Mutations in an antibody Fv designed against YoeB

The starting design was an antibody Fv modelled against the putative mRNA interferase YoeB from Bacteroidota. It sat on a largely helical face of the target, making contact through CDR-H2, CDR-H3 and CDR-L1. No binding measurements were involved, and every structure and effect here is a prediction.

Target sequence: MEVVYKEKALKDLLYWKKSGDLNAQHKISKLVYDIQLHPKTGLGKPEELKYELSGLWSRKIDKKNRLIYEIHKDCIHILSMLGHYSDK

Starting design: VH: QVQLQQSGAELAKPGASVNLSCKASGYTFTNYFMHWVKQRPGQGLEWIGYILPALGYTSYNQQFKDKATLTADKSSSTAYMQLSRLTYEDSSVYYCARAPVLTPLFIGPMDVWGTGTTVTVSS VL: DVLMTQIPLSLPVSLGDQASISCRSSQNIDVDIGFTALEWYLQKPGQSPKLLIYKASNRFSGVPDRFSGSGSGTDFTLKISRVEAEDLGVYYCFQNKDDPFTFGSGTKLEIK

The two are predicted to dock like this:
Amino acid sequence: MEVVYKEKALKDLLYWKKSGDLNAQHKISKLVYDIQLHPKTGLGKPEELKYELSGLWSRKIDKKNRLIYEIHKDCIHILSMLGHYSDK
Amino acid sequence: QVQLQQSGAELAKPGASVNLSCKASGYTFTNYFMHWVKQRPGQGLEWIGYILPALGYTSYNQQFKDKATLTADKSSSTAYMQLSRLTYEDSSVYYCARAPVLTPLFIGPMDVWGTGTTVTVSS
Amino acid sequence: DVLMTQIPLSLPVSLGDQASISCRSSQNIDVDIGFTALEWYLQKPGQSPKLLIYKASNRFSGVPDRFSGSGSGTDFTLKISRVEAEDLGVYYCFQNKDDPFTFGSGTKLEIK
Repeated sequence: MEVVYKEKALKDLLYWKKSGDLNAQHKISKLVYDIQLHPKTGLGKPEELKYELSGLWSRKIDKKNRLIYEIHKDCIHILSMLGHYSDK
Repeated sequence: QVQLQQSGAELAKPGASVNLSCKASGYTFTNYFMHWVKQRPGQGLEWIGYILPALGYTSYNQQFKDKATLTADKSSSTAYMQLSRLTYEDSSVYYCARAPVLTPLFIGPMDVWGTGTTVTVSS
Repeated sequence: DVLMTQIPLSLPVSLGDQASISCRSSQNIDVDIGFTALEWYLQKPGQSPKLLIYKASNRFSGVPDRFSGSGSGTDFTLKISRVEAEDLGVYYCFQNKDDPFTFGSGTKLEIK
């Protein structure tokens, strides 16, 4: 499946690239590849979000950070990868 | 169909500047890096740098940092490279090439190339 | 900077021969997620370069299966099992692990 990064996700990706946090960068890279293979199962405790976030999916990067994405017919949209949706 | 259309040949004098363009079509311009690559006549390829048009983020080969300036116009899906203070050594073919954004650790391959723009610096 | 050394610089062949091109990087270019940031490009006479191989061994869409890439770490090989006339040109290896990204010097595949 093709991956499309929304603008917020591109900013977050650049943040991680500049951060020097190699563990987080490695985890995000594994999660993106895993999502392409099986978007609803696998690494990072995949979770379909509810209420105002309904239709979105989450994967755990670390305790503070989640990768948020949306599953489309032919592609995956990565929406963000910095912060936690419950923290606002 | 995915295409990169580069501007026409440039003839310039030493000390001048030129602005090369690379117009993208057939894909979402802002989701791909745009690389620029130099090839002197009869010689190999040299990586100049890239721009991520969505953010205006650039990275340059240090050898070109004072020579090349990369910009992008999202509304026209066009990437630009300005070459400044031209010398005879700047006479080359210049290619643009796109590569997908993959992860923080990896930029994907240059999967589509422009046809090249020939720059000739002559007095 | 990562230096990419290609051997040979010129490789004369007859059509139908097997060809083998070597590329060596001055530093390990493996990426921790299980692949190598090495690509192969072909530039045919009078044309722009075209992608052949990415991640050291993955053929790009539309590339014939007579092309194969291998290697990891610092040593890489491109093989062409049966050279055809359309394969003639200059082959470049390229690393995109570390800025600045760098090309090899090129290997010209030409008819004897």

Binder residues carry the prefix H: (heavy) or L: (light) and are numbered sequentially along each chain; unprefixed residues are the target's. In CDR-H2, H:Leu55 lay against Leu10, Lys11 and Leu14, and H:Tyr57 against Leu14 and Lys18. CDR-H3, from H:Val101 to H:Leu105, reached from Tyr5, Leu10 and Leu13 to the helix bearing Gln25, His26, Ile28 and Ser29. L:Asp32 and L:Ile33 also met that helix. Each variant was built on, and compared with, the best design so far, called the template.

The first variant combined H:L102I and H:L105T and was predicted to bind about as well as the starting design. H:Ile102 kept the hydrogen bond to Tyr5, which came from its backbone and so needed no particular side chain. H:Thr105 stayed against Gln25 and exchanged leucine's contact with His26 for a hydrogen bond to Ser29, possibly an even trade. Neither mutation was kept.

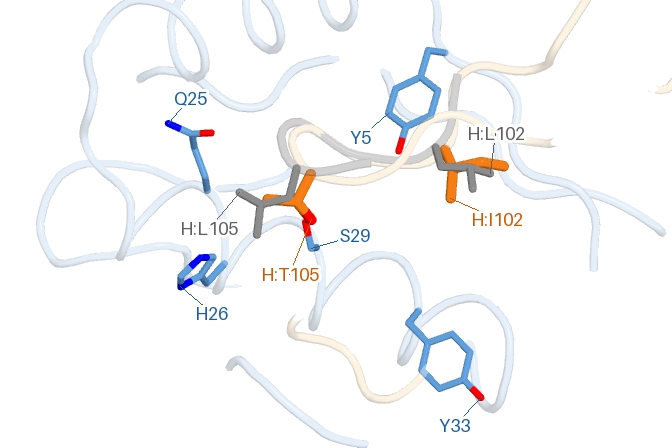
H:L105T and H:L102I with Tyr5, Gln25, His26 and Ser29, showing old side chains in gray, new ones in orange and target residues in blue. The close-ups each come from a single predicted structure, whose polar contacts are dashed; only those that persist from model to model count as bonds in the text.

The computed binding call for H:Y57E with H:P104T was a loss. The tyrosine had rested on Leu14 and Lys18, whereas glutamate found no lasting partner despite the lysine's opposite charge. H:Thr104 only grazed the target where proline had fitted against Leu13, Gln25 and Ile28. The binder shifted and lost its backbone bond to Tyr5. The two effects could not be separated, and the template stood.

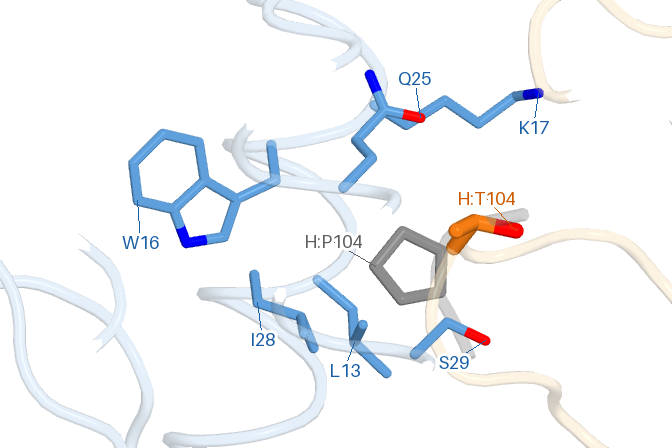
H:P104T with target residues Leu13, Lys17, Gln25 and Ile28.

With H:L55Q and L:K55I, the modelled association seemed to deteriorate sharply. H:Leu55 had covered Leu10, Lys11 and Leu14, while L:Lys55 in CDR-L2 had only brushed Tyr33. The variant could not be placed reliably on the target, so its contacts were unknown. A polar amide may have suited the leucine patch poorly, but the light-chain mutation could also have contributed. Both were dropped.

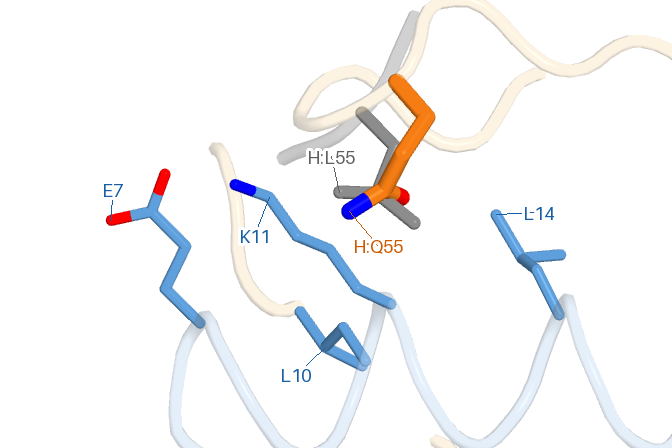
H:L55Q with target residues Glu7, Leu10, Lys11 and Leu14.

When H:L105P was made alone, the binder was expected to bind about equally well. Leucine had touched Gln25 and His26; proline, in a shifted pose, met Leu13, Trp16, Lys17 and Gln25. H:Val101 moved from Leu10 to Leu13, and H:Leu102 lost its bond to Tyr5. The gains and losses appeared to cancel, and the template stayed as it was.

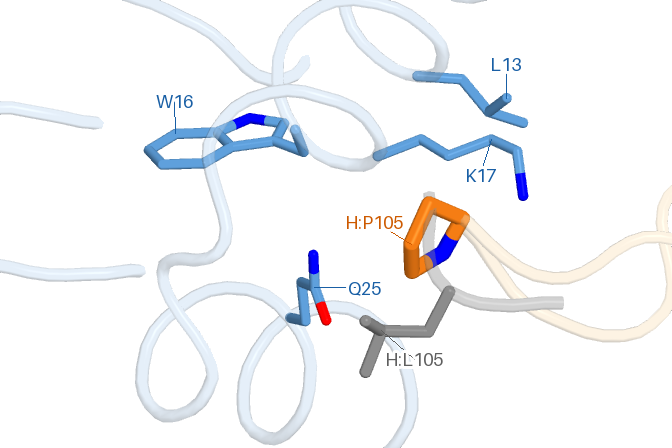
H:L105P with Leu13, Trp16, Lys17 and Gln25, the old binder laid onto the new pose.

For H:L55F, the prediction was essentially no change in binding. Phenylalanine still covered Leu10 and Leu14, though no longer Lys11, suggesting that this patch accepted an aromatic side chain as well as an aliphatic one. CDR-H3 gained backbone hydrogen bonds to Lys17 and Ser29, while H:Tyr57 came away from Lys18 and H:Val101 from Leu10. The template retained leucine.

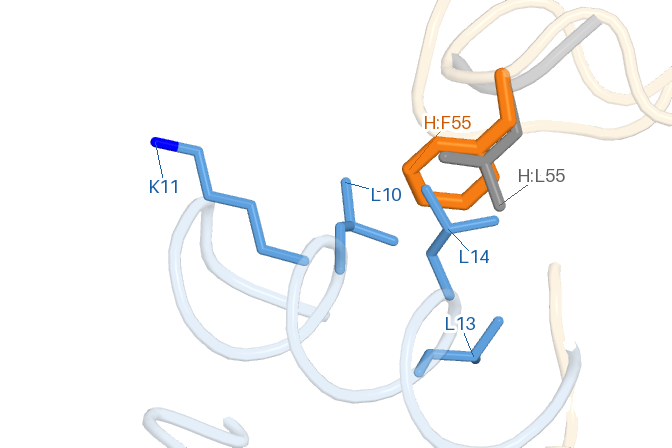
H:L55F with Leu10, Lys11, Leu13 and Leu14, the old binder superimposed on the new pose.

With H:A54G and H:I107N, the predicted association improved. H:Ala54 had skimmed Glu7 and Leu10, and glycine made no steady contact. H:Ile107 had had no regular partner on the target, but asparagine formed a hydrogen bond to Lys17, whose amino group is a natural donor to an amide oxygen. H:Asn31 in CDR-H1 also settled against Tyr5, and H:Val101 against Leu13. Either mutation could have been responsible, and both entered the template.

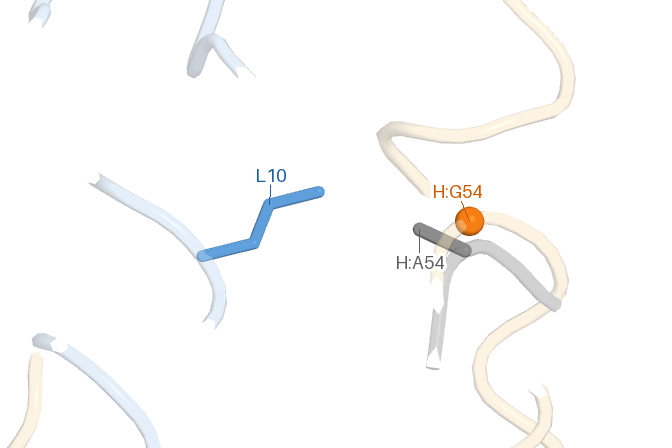
H:A54G with target residue Leu10.

A binder carrying H:N31M and H:P104Y was predicted to bind worse than this new template. H:Asn31 had lain against Tyr5 and bonded to its backbone; methionine, lacking the amide, touched Val4 instead. H:Pro104 had nestled among Leu13, Trp16, Gln25 and Ile28, while tyrosine lay on Gln25 and His26, bonding to the latter, in a shifted pose. The missing amide, the added bulk or both may have been the cause, and the pair was discarded.

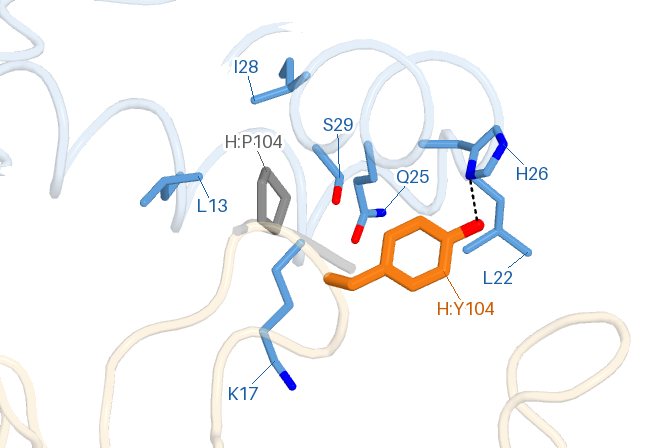
H:P104Y with target residues Leu13, Gln25, His26 and Ile28.

The computed call for H:L105P, now alongside H:Gly54 and H:Asn107, was a gain in binding. Proline kept leucine's contact with Gln25 and gave up His26. Nearby, H:Thr103 took over Ile28 from H:Pro104, which reached Lys17, while H:Leu102 lost its bond to Tyr5. These exchanges did not clearly explain the gain, though the ring may have steadied a useful loop shape. Since the same mutation had been neutral earlier, its value evidently depended on the surrounding sequence. It was carried forward.

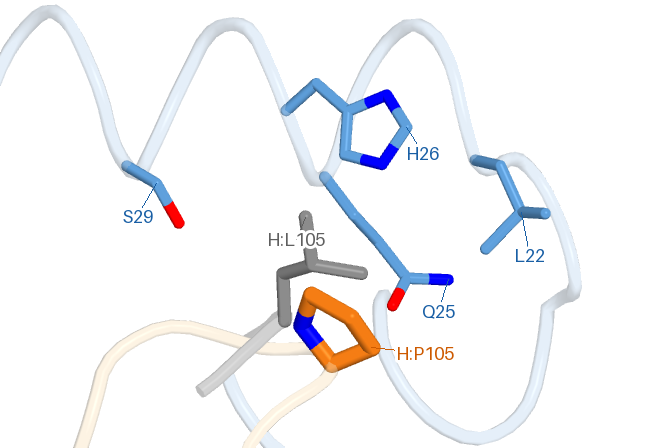
H:L105P with target residues Leu22, Gln25, His26 and Ser29.

With H:L52V and L:D32H, the modelled association appeared to weaken. The shorter valine lost the faint contact between H:Leu52 and Leu10. L:His32 still lay against His26 but lacked the hydrogen bond that aspartate had made. A carboxylate is a good partner for a histidine ring, so that loss was a plausible cause, although it was not isolated. Neither mutation was retained.

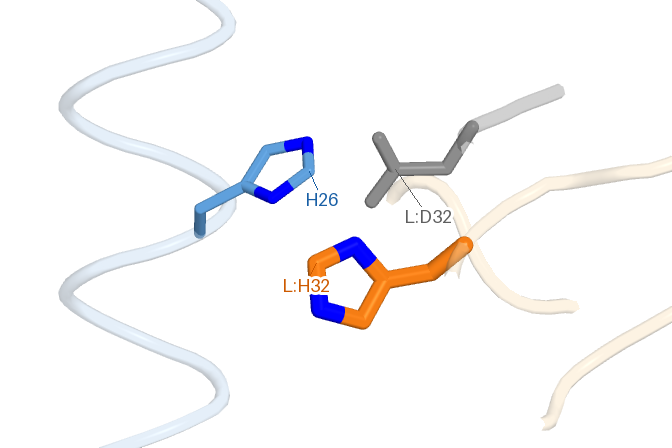
L:D32H with target residue His26.

Once H:P104G was made, the binder was predicted to bind better. Proline had leaned on Leu13, Lys17 and Gln25, whereas glycine made a backbone hydrogen bond to Lys17, as H:Leu102 now did too. H:Thr28 gained a bond to Glu2, and H:Val101 regained Leu13. Removing the ring probably let the loop turn its backbone carbonyls toward the lysine. This variant became the template.

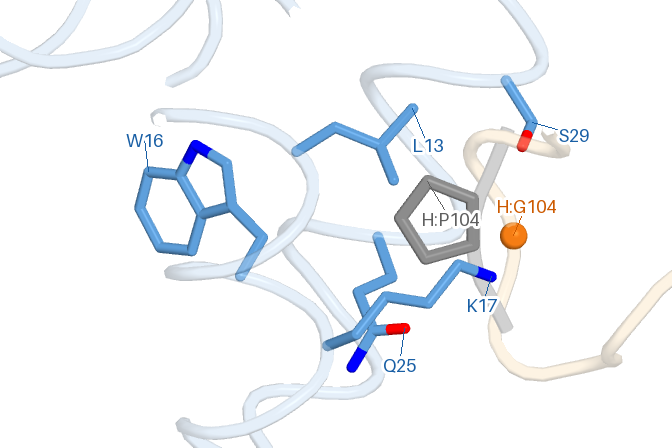
H:P104G with target residues Leu13, Trp16, Lys17 and Gln25.

The predicted binding call for H:G104T was little or no change. Threonine preserved the backbone bond to Lys17 and added one to Ser29, while H:Val101 lost touch with Tyr5. This suggested that the benefit of glycine had come more from the absence of proline than from small size. Glycine stayed in the template.

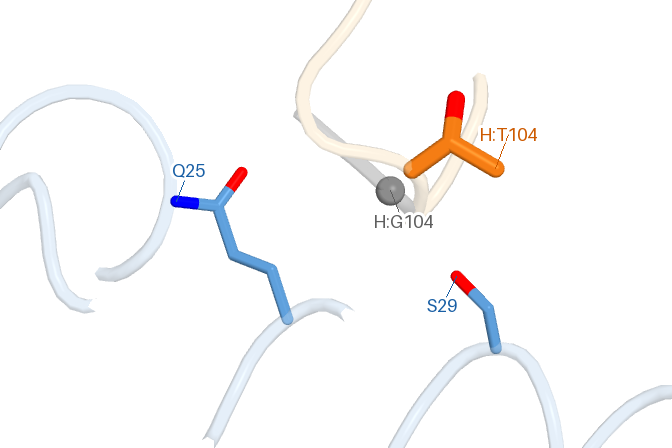
H:G104T with target residues Gln25 and Ser29.

With H:P105S, the computed association deteriorated greatly. In this template, proline lay against Leu22, Gln25 and His26, and serine replaced that packing with just a backbone hydrogen bond to Gln25. H:Leu102 lost its bond to Lys17, although H:Asn107 gained one, and H:Val101 left Leu10. A small, polar residue probably supplied neither the nonpolar surface nor the backbone restraint of the ring. The mutation was dropped.

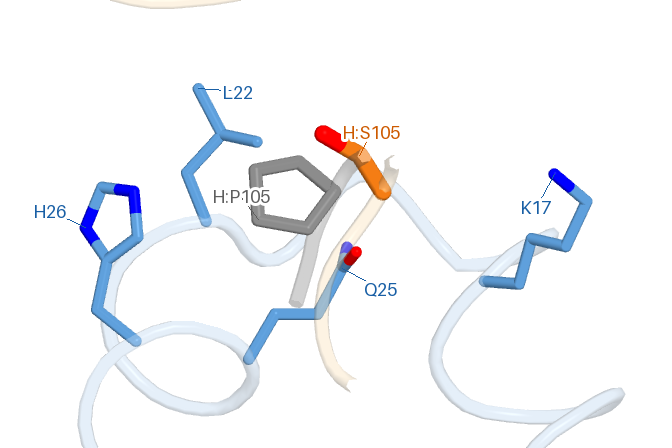
H:P105S with target residues Lys17, Leu22, Gln25 and His26.

Given H:T103N, the binder was expected to bind less well. Threonine had fitted among Tyr5, Leu13, Ile28 and Ser29, but asparagine made only glancing contact with Ser29. Both H:Leu102 and H:Gly104 lost their backbone bonds to Lys17. The more polar amide, with no methyl group, seemed ill suited to this mostly hydrophobic site, and threonine was retained.

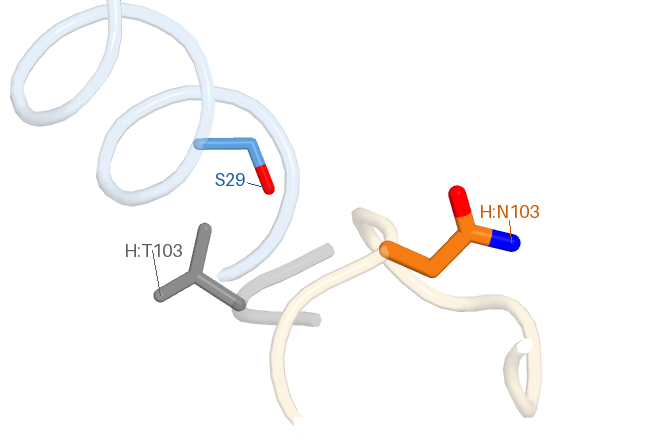
H:T103N with Ser29, the old binder laid onto the new pose.

For H:P105V, the computed call was a large loss of binding. Valine held on to Gln25 but not Leu22 or His26. H:Gly104 lost its bond to Lys17, and H:Val101 again left Leu10. As both valine and serine fared badly, nonpolar character alone appeared insufficient, and this version of the loop probably depended on the shape of proline. The template was unchanged.

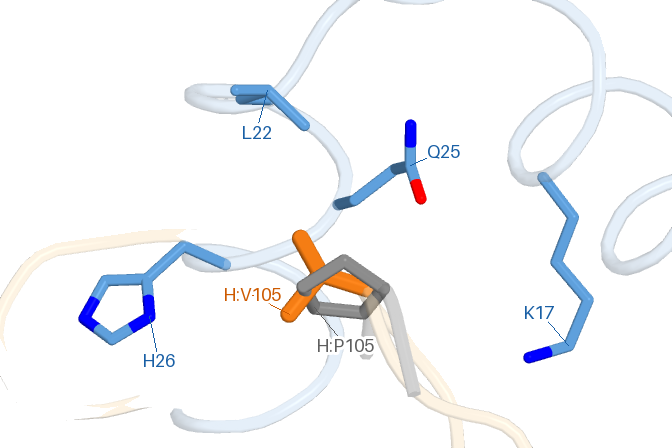
H:P105V with target residues Lys17, Leu22, Gln25 and His26.

With H:T103S, the predicted association fell off steeply. Serine kept the hydroxyl of threonine, yet held none of its contacts with Tyr5, Leu13, Ile28 and Ser29. The backbone bonds from H:Leu102 and H:Gly104 to Lys17 disappeared too. Together with the asparagine result, this suggested that threonine's methyl-bearing branch seated the loop, although the contacts did not explain why serine cost more. The mutation was not kept.

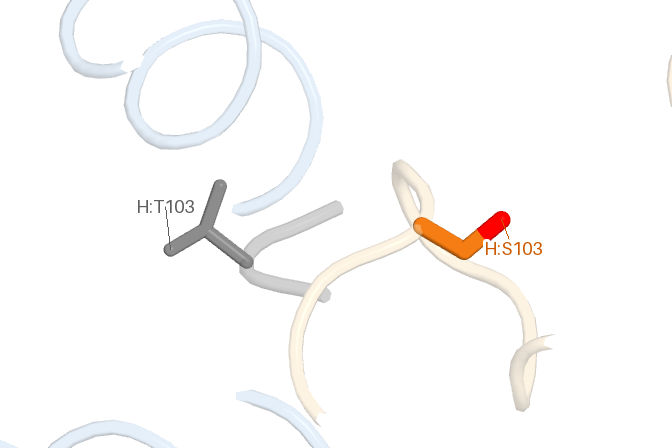
H:T103S, with the old binder laid onto the new pose.

The best design overall was the template established by H:P104G, which also carried H:A54G, H:L105P and H:I107N. It was predicted to bind far better than the starting design, with a confidently modelled interface.

Final design: VH: QVQLQQSGAELAKPGASVNLSCKASGYTFTNYFMHWVKQRPGQGLEWIGYILPGLGYTSYNQQFKDKATLTADKSSSTAYMQLSRLTYEDSSVYYCARAPVLTGPFNGPMDVWGTGTTVTVSS VL: DVLMTQIPLSLPVSLGDQASISCRSSQNIDVDIGFTALEWYLQKPGQSPKLLIYKASNRFSGVPDRFSGSGSGTDFTLKISRVEAEDLGVYYCFQNKDDPFTFGSGTKLEIK

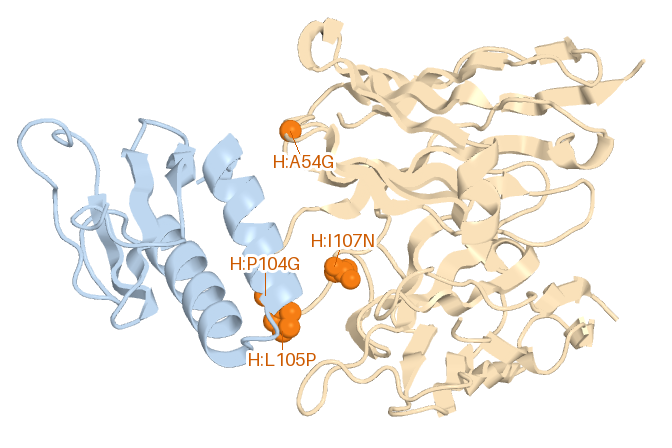
The whole final complex, with the target in pale blue, the binder in pale orange and side chains that differ from the start as orange spheres.

Against this target, the predictions favored a CDR-H3 with threonine at H:103 among Tyr5, Leu13 and Ile28, glycine or threonine at H:104, and proline at H:105 against Leu22, Gln25 and His26. That loop offered Lys17 the backbones of H:Leu102, H:Gly104 and H:Phe106, while hydrophobic H:Val101 covered Tyr5, Leu10 and Leu13. H:Gly54 and H:Asn107 were favored as a pair, though neither held a steady contact in the final complex. Around the loop, the preferred models had leucine at H:55 on Leu10 and Leu14 (phenylalanine was tolerated in the starting design), tyrosine at H:57 on Leu14 and Lys18, and hydrogen bonds from H:Thr28, H:Asn31 and L:Asp32 to Glu2, the Tyr5 backbone and His26, respectively.

In the final loop, the predictions argued most clearly against serine or asparagine at H:103 and serine or valine at H:105. Glutamine at H:55, glutamate at H:57, tyrosine at H:104, methionine at H:31 and histidine at L:32 also looked unfavorable, but each was seen only alongside a second mutation.